# Fitting a nanobody to a U32 family peptidase

An arginine sits on a strand of our target, offering a binder both a positive charge to pair with and a long stem to lean against. The target is a U32 family peptidase from Syntrophothermus, possibly just one domain of it, and the binder is a 122-residue nanobody. Every structure here is computed, and every verdict on binding is a prediction drawn from a modelled interface, not a measurement.

Target sequence: MVDPGDQVFLRVETQNIDFLNRIVEGWDGLGIVSTLDRDQGLVVIRVTPDTKPELLNVVRFLPFPAEVLEQK

Starting nanobody: EVQLQASGGGLVQAGGSLRLSCAASGSRVYIYDMAWYRQSPGKERELVAKSAGGRTDYADSVKGRFTISNDAAKNTVDLQMNSLKPEDTAVYYCNADLVIVRGRPVRIEDVWGQGTQVTVSS

Predicted complex (target, then binder):
């Protein structure tokens, strides 16, 4: 069972995946980035309920488009 | 419809190796967290290996002998079992959280594969 507070799903352009990895990994303890589908630009970032709001704020200020996918 | 299909079980002599594979079926379905469990007759199902949250954990009885991995190209969860012992005889079950991206919103389903029998003879 997956807790909605434990991850964020994103879609980004494929050329920006490495950029996203570097930005998130540069923030100590913010999250762990995994690529689900490089060709489709699908990425998941593992977070905690405490760090999720901080990650979402970082996503809003990314220097490239990033779509937060709603999780059901 | 999403499914996990387990394969690779069989009969093997003690000291031998087997590789179990669990394939996720369906378009735009991705393996997220994954695990292998096993159940011997008269015993409760037990965790063998789990890869979740960026961590990999093994039951003490299989550490150093079993390896869980993900093959993204085949969309499978694999369990490499080396140095098999008769005590490893069980039905093995794969379990995964599957991320489904077929529309909005994204869904995550906890899915179990059918069991595959592993029998290790003396």
């Amino acid at each position: 069972m997956v807790d909605p507070g434990d991850q964020v799903f994103l879609r980004v352009e494929t050329q920006n995946i490495d950029f996203l990895n570097r930005i998130v990994e540069g923030w100590d303890g913010l999250g762990i980035v995994s690529t689900l589908d490089r060709d489709q630009g699908l990425v998941v970032i593992r977070v905690t309920p405490d760090t999720k709001p901080e990650l979402l704020n970082v996503v809003r200020f990314l220097p490239f488009p990033a779509e937060v996918l709603e999780q059901k | 419809e999403v499914q996990l299909q387990a394969s690779g079980g069989g009969l093997v002599q003690a000291g031998g190796s087997l590789r179990l594979s669990c394939a996720a079926s369906g378009s735009r379905v991705y393996i997220y967290d994954m695990a292998w469990y096993r159940q011997s007759p008269g015993k409760e199902r037990e965790l063998v290996a789990k890869s979740a949250g960026g961590r990999t954990d093994y039951a003490d009885s299989v550490k150093g002998r079993f390896t869980i991995s993900n093959d993204a190209a085949k969309n499978t969860v694999d369990l490499q079992m080396n140095s098999l012992k008769p005590e490893d005889t069980a039905v093995y079950y794969c379990n995964a959280d599957l991320v489904i991206v077929r529309g909005r919103p994204v869904r995550i389903e906890d899915v179990w594969g059918q069991g595959t029998q592993v029998t290790v003879s003396s």

Residues are numbered sequentially along each chain, without an antibody numbering scheme. That arginine is the target's Arg46, and it forms a salt bridge with Asp33 in the nanobody's CDR1 loop. Farther along the surface, the nanobody's CDR3 runs beside the target's C-terminal tail. Each mutant carries one swap and is compared with the parent, meaning the best design so far.

## 1. Position 110 in CDR3

Swapping aspartate 110 to isoleucine decreases predicted affinity. The parent's Asp110 only grazes the target's Met1, so there seems to be little to lose, yet the mutant cannot be placed on the target with confidence. The contacts don't explain this result. We keep the aspartate.

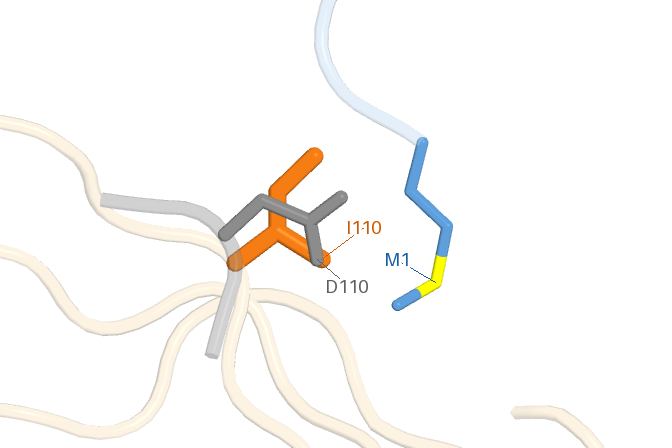
Aspartate 110 to isoleucine beside the target's Met1, with the old side chain in gray, the new one in orange and target residues in blue. Here and below, any dashes link polar atoms that lie close in one sampled model; the discussion ignores those that don't recur across predictions.

## 2. Position 32 in CDR1

With tyrosine 32 changed to methionine, the modelled interface deteriorates. Tyr32 rests against the target's Val2, Gln7, Val44 and Arg46, and hydrogen bonds to Gln7. The mutant has no reliable binding pose. Methionine is hydrophobic, but its slender, flexible chain may be a poor substitute for a firm ring on this patch.

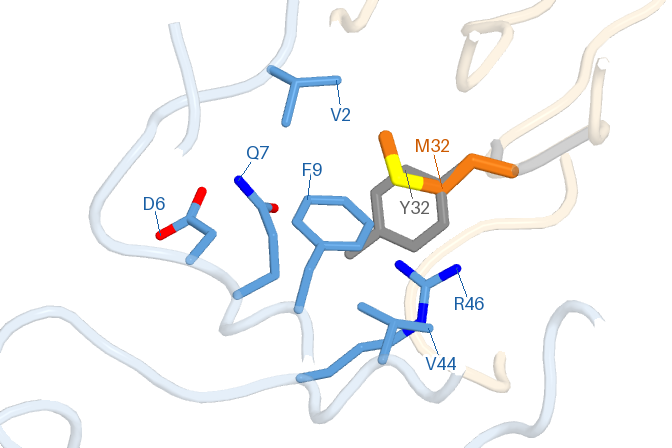
Tyrosine 32 to methionine, laid onto the parent's pose, with target residues including Val2, Gln7, Val44 and Arg46.

## 3. Position 108 in CDR3

Next comes isoleucine 108 to arginine, and predicted affinity decreases. Ile108 nestles against the target's Val2, Phe9 and Gln71, a largely nonpolar setting that suits a branched hydrocarbon. With arginine, the model settles on no dependable arrangement. A likely reason is that a charged group is costly to bury against valine and phenylalanine.

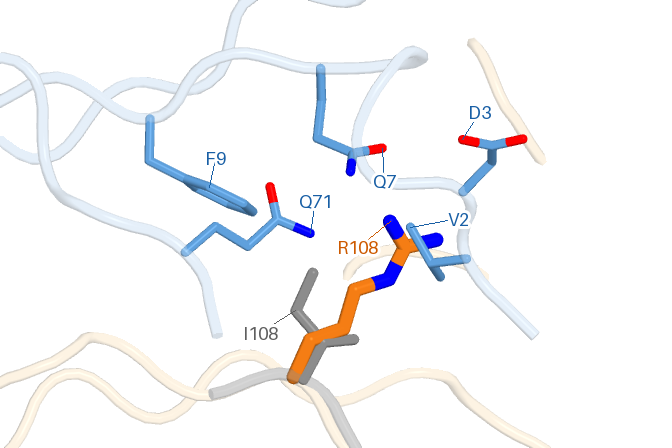
Isoleucine 108 to arginine, overlaid on the parent's pose, near the target's Val2, Phe9 and Gln71.

## 4. Position 32 in CDR1

The modelled interface deteriorates when tyrosine 32 goes to alanine. A methyl group has little of the reach that lets tyrosine span the target's Val2, Val44 and Arg46, and it cannot hydrogen bond to Gln7. The mutant's placement is uncertain, so we can only infer that too much packing surface has gone.

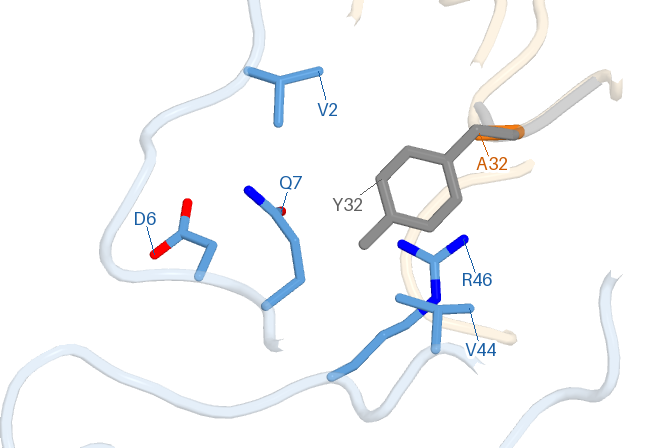
Tyrosine 32 to alanine, superimposed on the parent's pose, with the target's Val2, Gln7, Val44 and Arg46.

## 5. Position 32 in CDR1

Taking tyrosine 32 to glycine decreases predicted affinity. Again there is no trustworthy model of the complex. Glycine leaves no side chain to cover the target's Val44 and Arg46, and it may also loosen the loop next to the binder's salt-bridging Asp33.

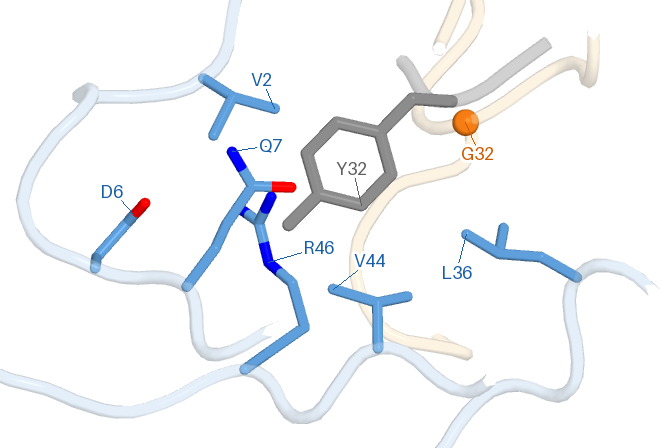
Tyrosine 32 to glycine, with target residues including Val2, Gln7, Val44 and Arg46.

## 6. Position 30 in CDR1

Swap tyrosine 30 to lysine, and the modelled interface deteriorates. Tyr30 lies against the target's Asp37 and Leu42 and hydrogen bonds to Asp37. Lysine could in principle pair with that aspartate, but no convincing pose emerges. The ring's broad contact with Leu42 may matter more than an opposite charge. The starting design remains the parent.

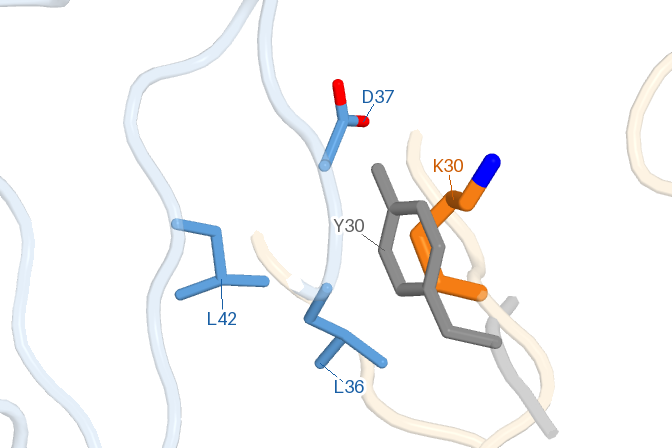
Tyrosine 30 to lysine beside the target's Leu36, Asp37 and Leu42.

## 7. Position 32 in CDR1

Changing tyrosine 32 to leucine increases predicted affinity. Leu32 keeps the packing against the target's Val2, Val44 and Arg46. It gives up Gln7, while its backbone gains a hydrogen bond to Arg46. Elsewhere, the binder's Asp33 now touches the target's Val2, its Asn95 meets Met1, and its Asp97 hydrogen bonds to the Val2 backbone.

Leucine is bulkier than alanine and more compact than methionine, so it may fill the patch while letting its neighbors settle closer. This mutant becomes the parent.

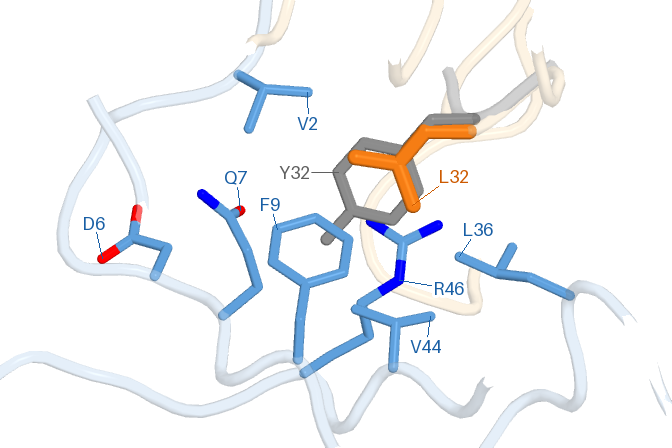
Tyrosine 32 to leucine among target residues including Val2, Gln7, Val44 and Arg46.

## 8. Position 53 in CDR2

With glycine 53 swapped to alanine, the modelled interface improves. Gly53 only skims the target's Ile32 and Arg46, whereas the new methyl group presses against Arg46. There are losses too: the binder's Leu32 drops its Val2 contact and its backbone hydrogen bond to Arg46, and Ile108 leaves the target's Gln71.

The snug fit against the arginine, perhaps with a steadier CDR2, apparently outweighs these. Ala53 joins Leu32 in the parent.

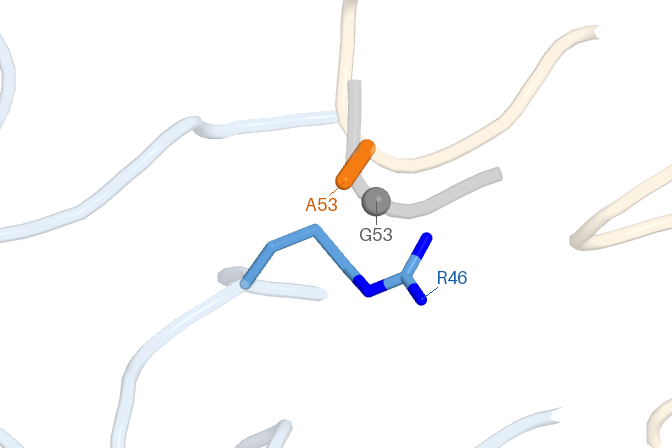
Glycine 53 to alanine next to the target's Arg46.

## 9. Position 52 in CDR2

Alanine 52 to valine leaves predicted affinity about the same. Neither side chain makes lasting contact with the target, so the extra bulk has nothing to engage, even though it is next door to the binder's Ala53. The parent keeps Ala52.

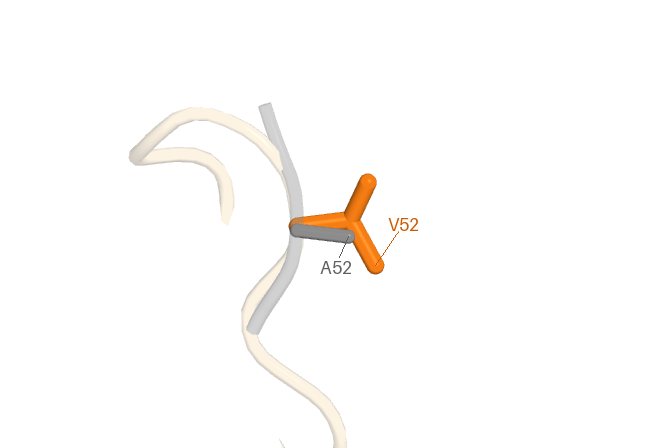
Alanine 52 to valine, with no target residue close enough to draw.

## 10. Position 34 in CDR1

Predicted affinity decreases on swapping methionine 34 to glycine. Neither residue holds a contact with the target, and the binder's Leu32 even regains its packing on Val2 and its backbone hydrogen bond to Arg46. The contacts therefore don't account for the decline. This position usually points into a nanobody's core, so glycine may undermine the support beneath CDR1. Met34 stays.

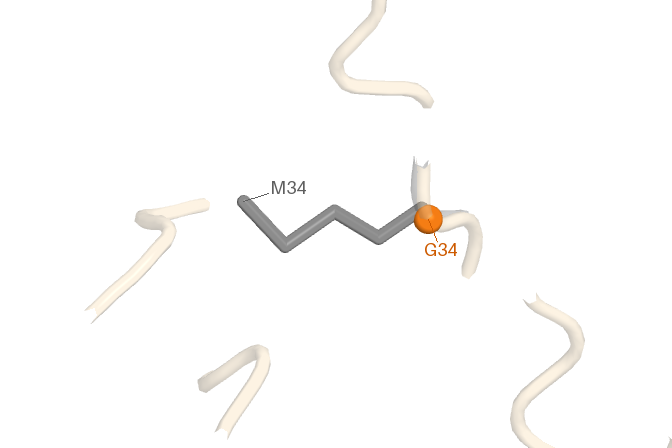
Methionine 34 to glycine, with no target residue near enough to show.

## 11. Position 53 in CDR2

When alanine 53 becomes glutamate, the modelled interface deteriorates. Glu53 still lies against the target's Arg46 and adds a salt bridge to it, while the binder's Lys50 picks up a contact with the target's Met1.

On contacts alone this looks like a gain. However, Arg46 is already paired with the binder's Asp33, and a second carboxylate may not repay the cost of shedding its water. We stay with alanine.

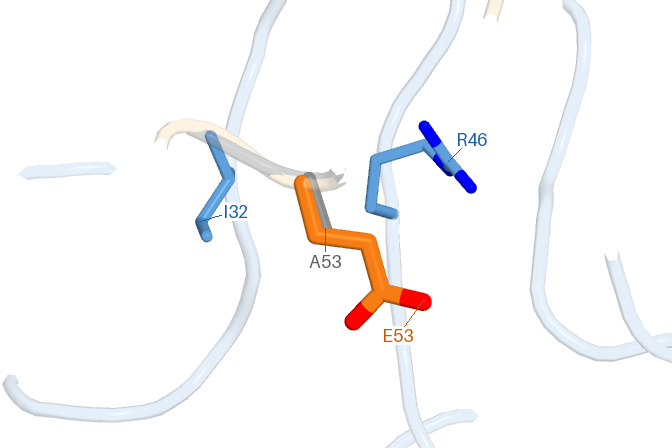
Alanine 53 to glutamate beside the target's Ile32 and Arg46.

## 12. Position 105 in CDR3

Swapping proline 105 to threonine increases predicted affinity. Pro105 sits against the target's Glu70, Gln71 and Lys72, while Thr105 merely brushes Glu70. The gains appear at neighboring binder residues. The Gly103 backbone hydrogen bonds to the target's Arg11, and Arg104 both packs against Glu67 and forms a backbone-to-backbone hydrogen bond with Glu70.

Proline restricts the shape of a chain, so removing it plausibly lets CDR3 line up better along the target's tail. The parent now carries Leu32, Ala53 and Thr105.

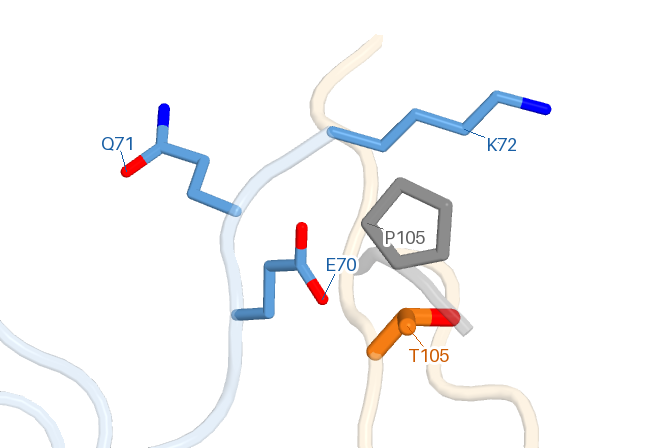
Proline 105 to threonine alongside the target's Glu70, Gln71 and Lys72.

## 13. Position 31 in CDR1

The modelled interface holds roughly steady with isoleucine 31 changed to phenylalanine. Both side chains make only glancing contact with the target's Leu36, so the larger ring seems to find no useful surface. The binder's Leu32 recovers its contact with Val2, without a clear benefit. Ile31 is retained.

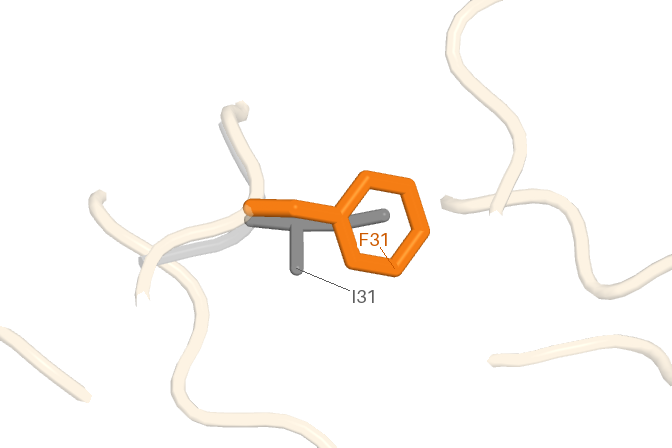
Isoleucine 31 to phenylalanine, with no target residue within drawing distance.

## 14. Position 30 in CDR1

Tyrosine 30 to glutamine decreases predicted affinity. In this parent, Tyr30 covers the target's Leu36, Asp37 and Leu42 and hydrogen bonds to Asp37. Glutamine preserves all of that except the Leu42 contact, and the binder's Val106 also slips off the target's Gln71.

Together with the lysine mutant, this suggests that a polar partner for Asp37 is not enough without a ring that reaches Leu42. Tyr30 stays.

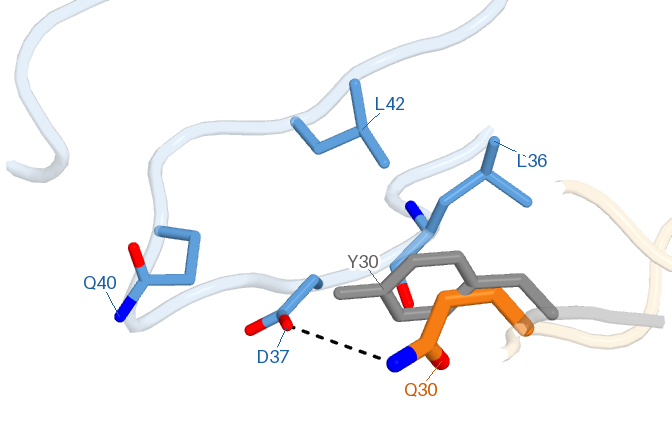
Tyrosine 30 to glutamine with the target's Leu36, Asp37, Gln40 and Leu42.

## 15. Position 32 in CDR1

On changing leucine 32 to arginine, the modelled interface deteriorates sharply. Leu32 packs against the target's Val44 and Arg46. Arg32 still touches Arg46 and finds a hydrogen bond to Gln7, but it abandons Val44 and brings its positive charge close to that of Arg46. The binder's Val106 loses the target's Gln71 as well.

Repulsion combined with lost hydrophobic packing probably explains the size of the drop. The parent is unchanged.

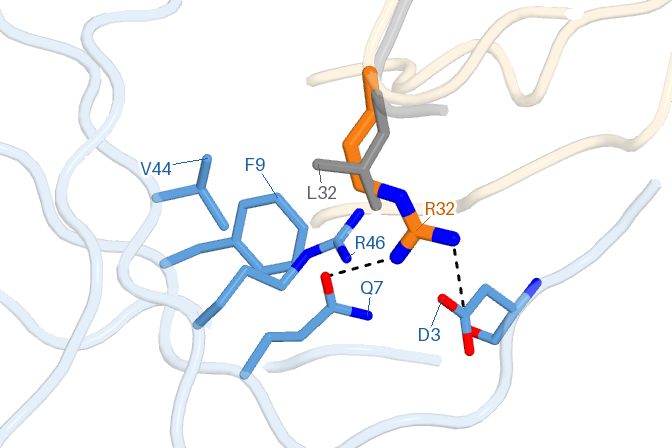
Leucine 32 to arginine near the target's Gln7, Val44 and Arg46.

## 16. Position 32 in CDR1

Returning leucine 32 to tyrosine leaves predicted affinity essentially level. Tyrosine keeps the target's Val44 and Arg46, adds packing against Val2 and Gln7, and restores the Gln7 hydrogen bond. Meanwhile, the binder's Asp97 loses its hydrogen bond to the Val2 backbone.

These changes may cancel out. Leucine's earlier advantage is not evident with Ala53 and Thr105 in place, so it appears to depend on the rest of the design. The parent keeps Leu32.

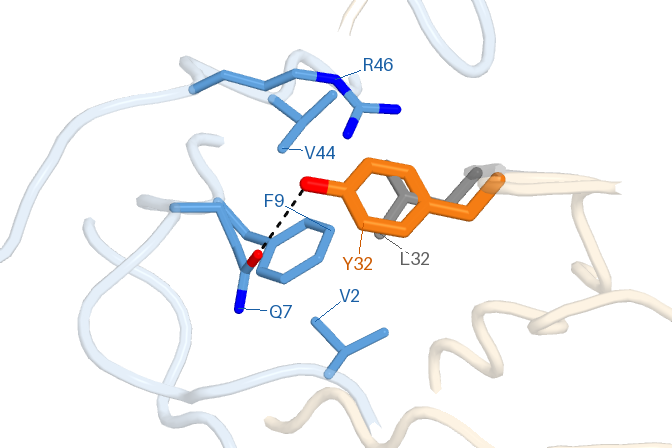
Leucine 32 to tyrosine among the target's Val2, Gln7, Phe9, Val44 and Arg46.

## What this target wants

The best design overall combines tyrosine 32 to leucine, glycine 53 to alanine and proline 105 to threonine. Its predicted affinity is far higher than the starting nanobody's, and its interface is modelled with confidence.

Final nanobody: EVQLQASGGGLVQAGGSLRLSCAASGSRVYILDMAWYRQSPGKERELVAKSAAGRTDYADSVKGRFTISNDAAKNTVDLQMNSLKPEDTAVYYCNADLVIVRGRTVRIEDVWGQGTQVTVSS

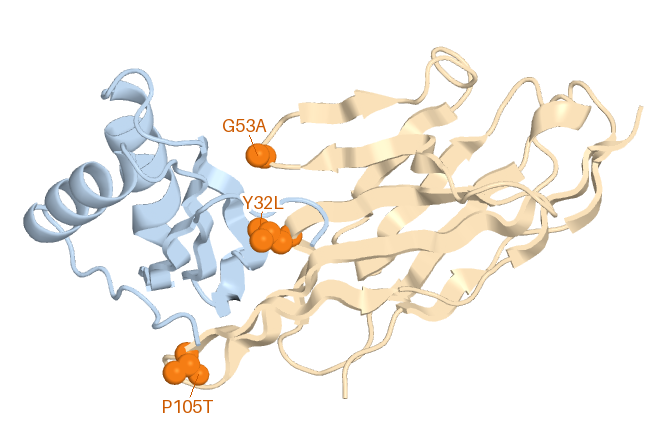
The final complex, with the target in pale blue, the binder in pale orange and the side chains that differ from the start as orange spheres.

Around the target's Arg46, the predictions favor close packing beside the existing salt bridge from the binder's Asp33. That means leucine or tyrosine at binder position 32, also covering the target's Val44, and a small alanine at 53. At binder position 30 they favor tyrosine, which both hydrogen bonds to the target's Asp37 and covers Leu36 and Leu42.

In CDR3, the binder's hydrophobic Val99, Val106 and Ile108 gather around the target's Phe9, while Asp97 holds the Val2 backbone. The binder's Arg104 pairs with Glu67, and the backbones of Arg104 and Val106 hydrogen bond along the target's tail. Of these, only Ile108 is tested by a swap. Threonine is preferred to proline at 105, apparently because it allows that backbone pairing to extend.

The predictions argue against arginine at binder positions 32 and 108, methionine or tiny residues at 32, lysine or glutamine at 30, and glutamate at 53. They also favor leaving the binder's Met34 and Asp110 in place, however little these touch the target.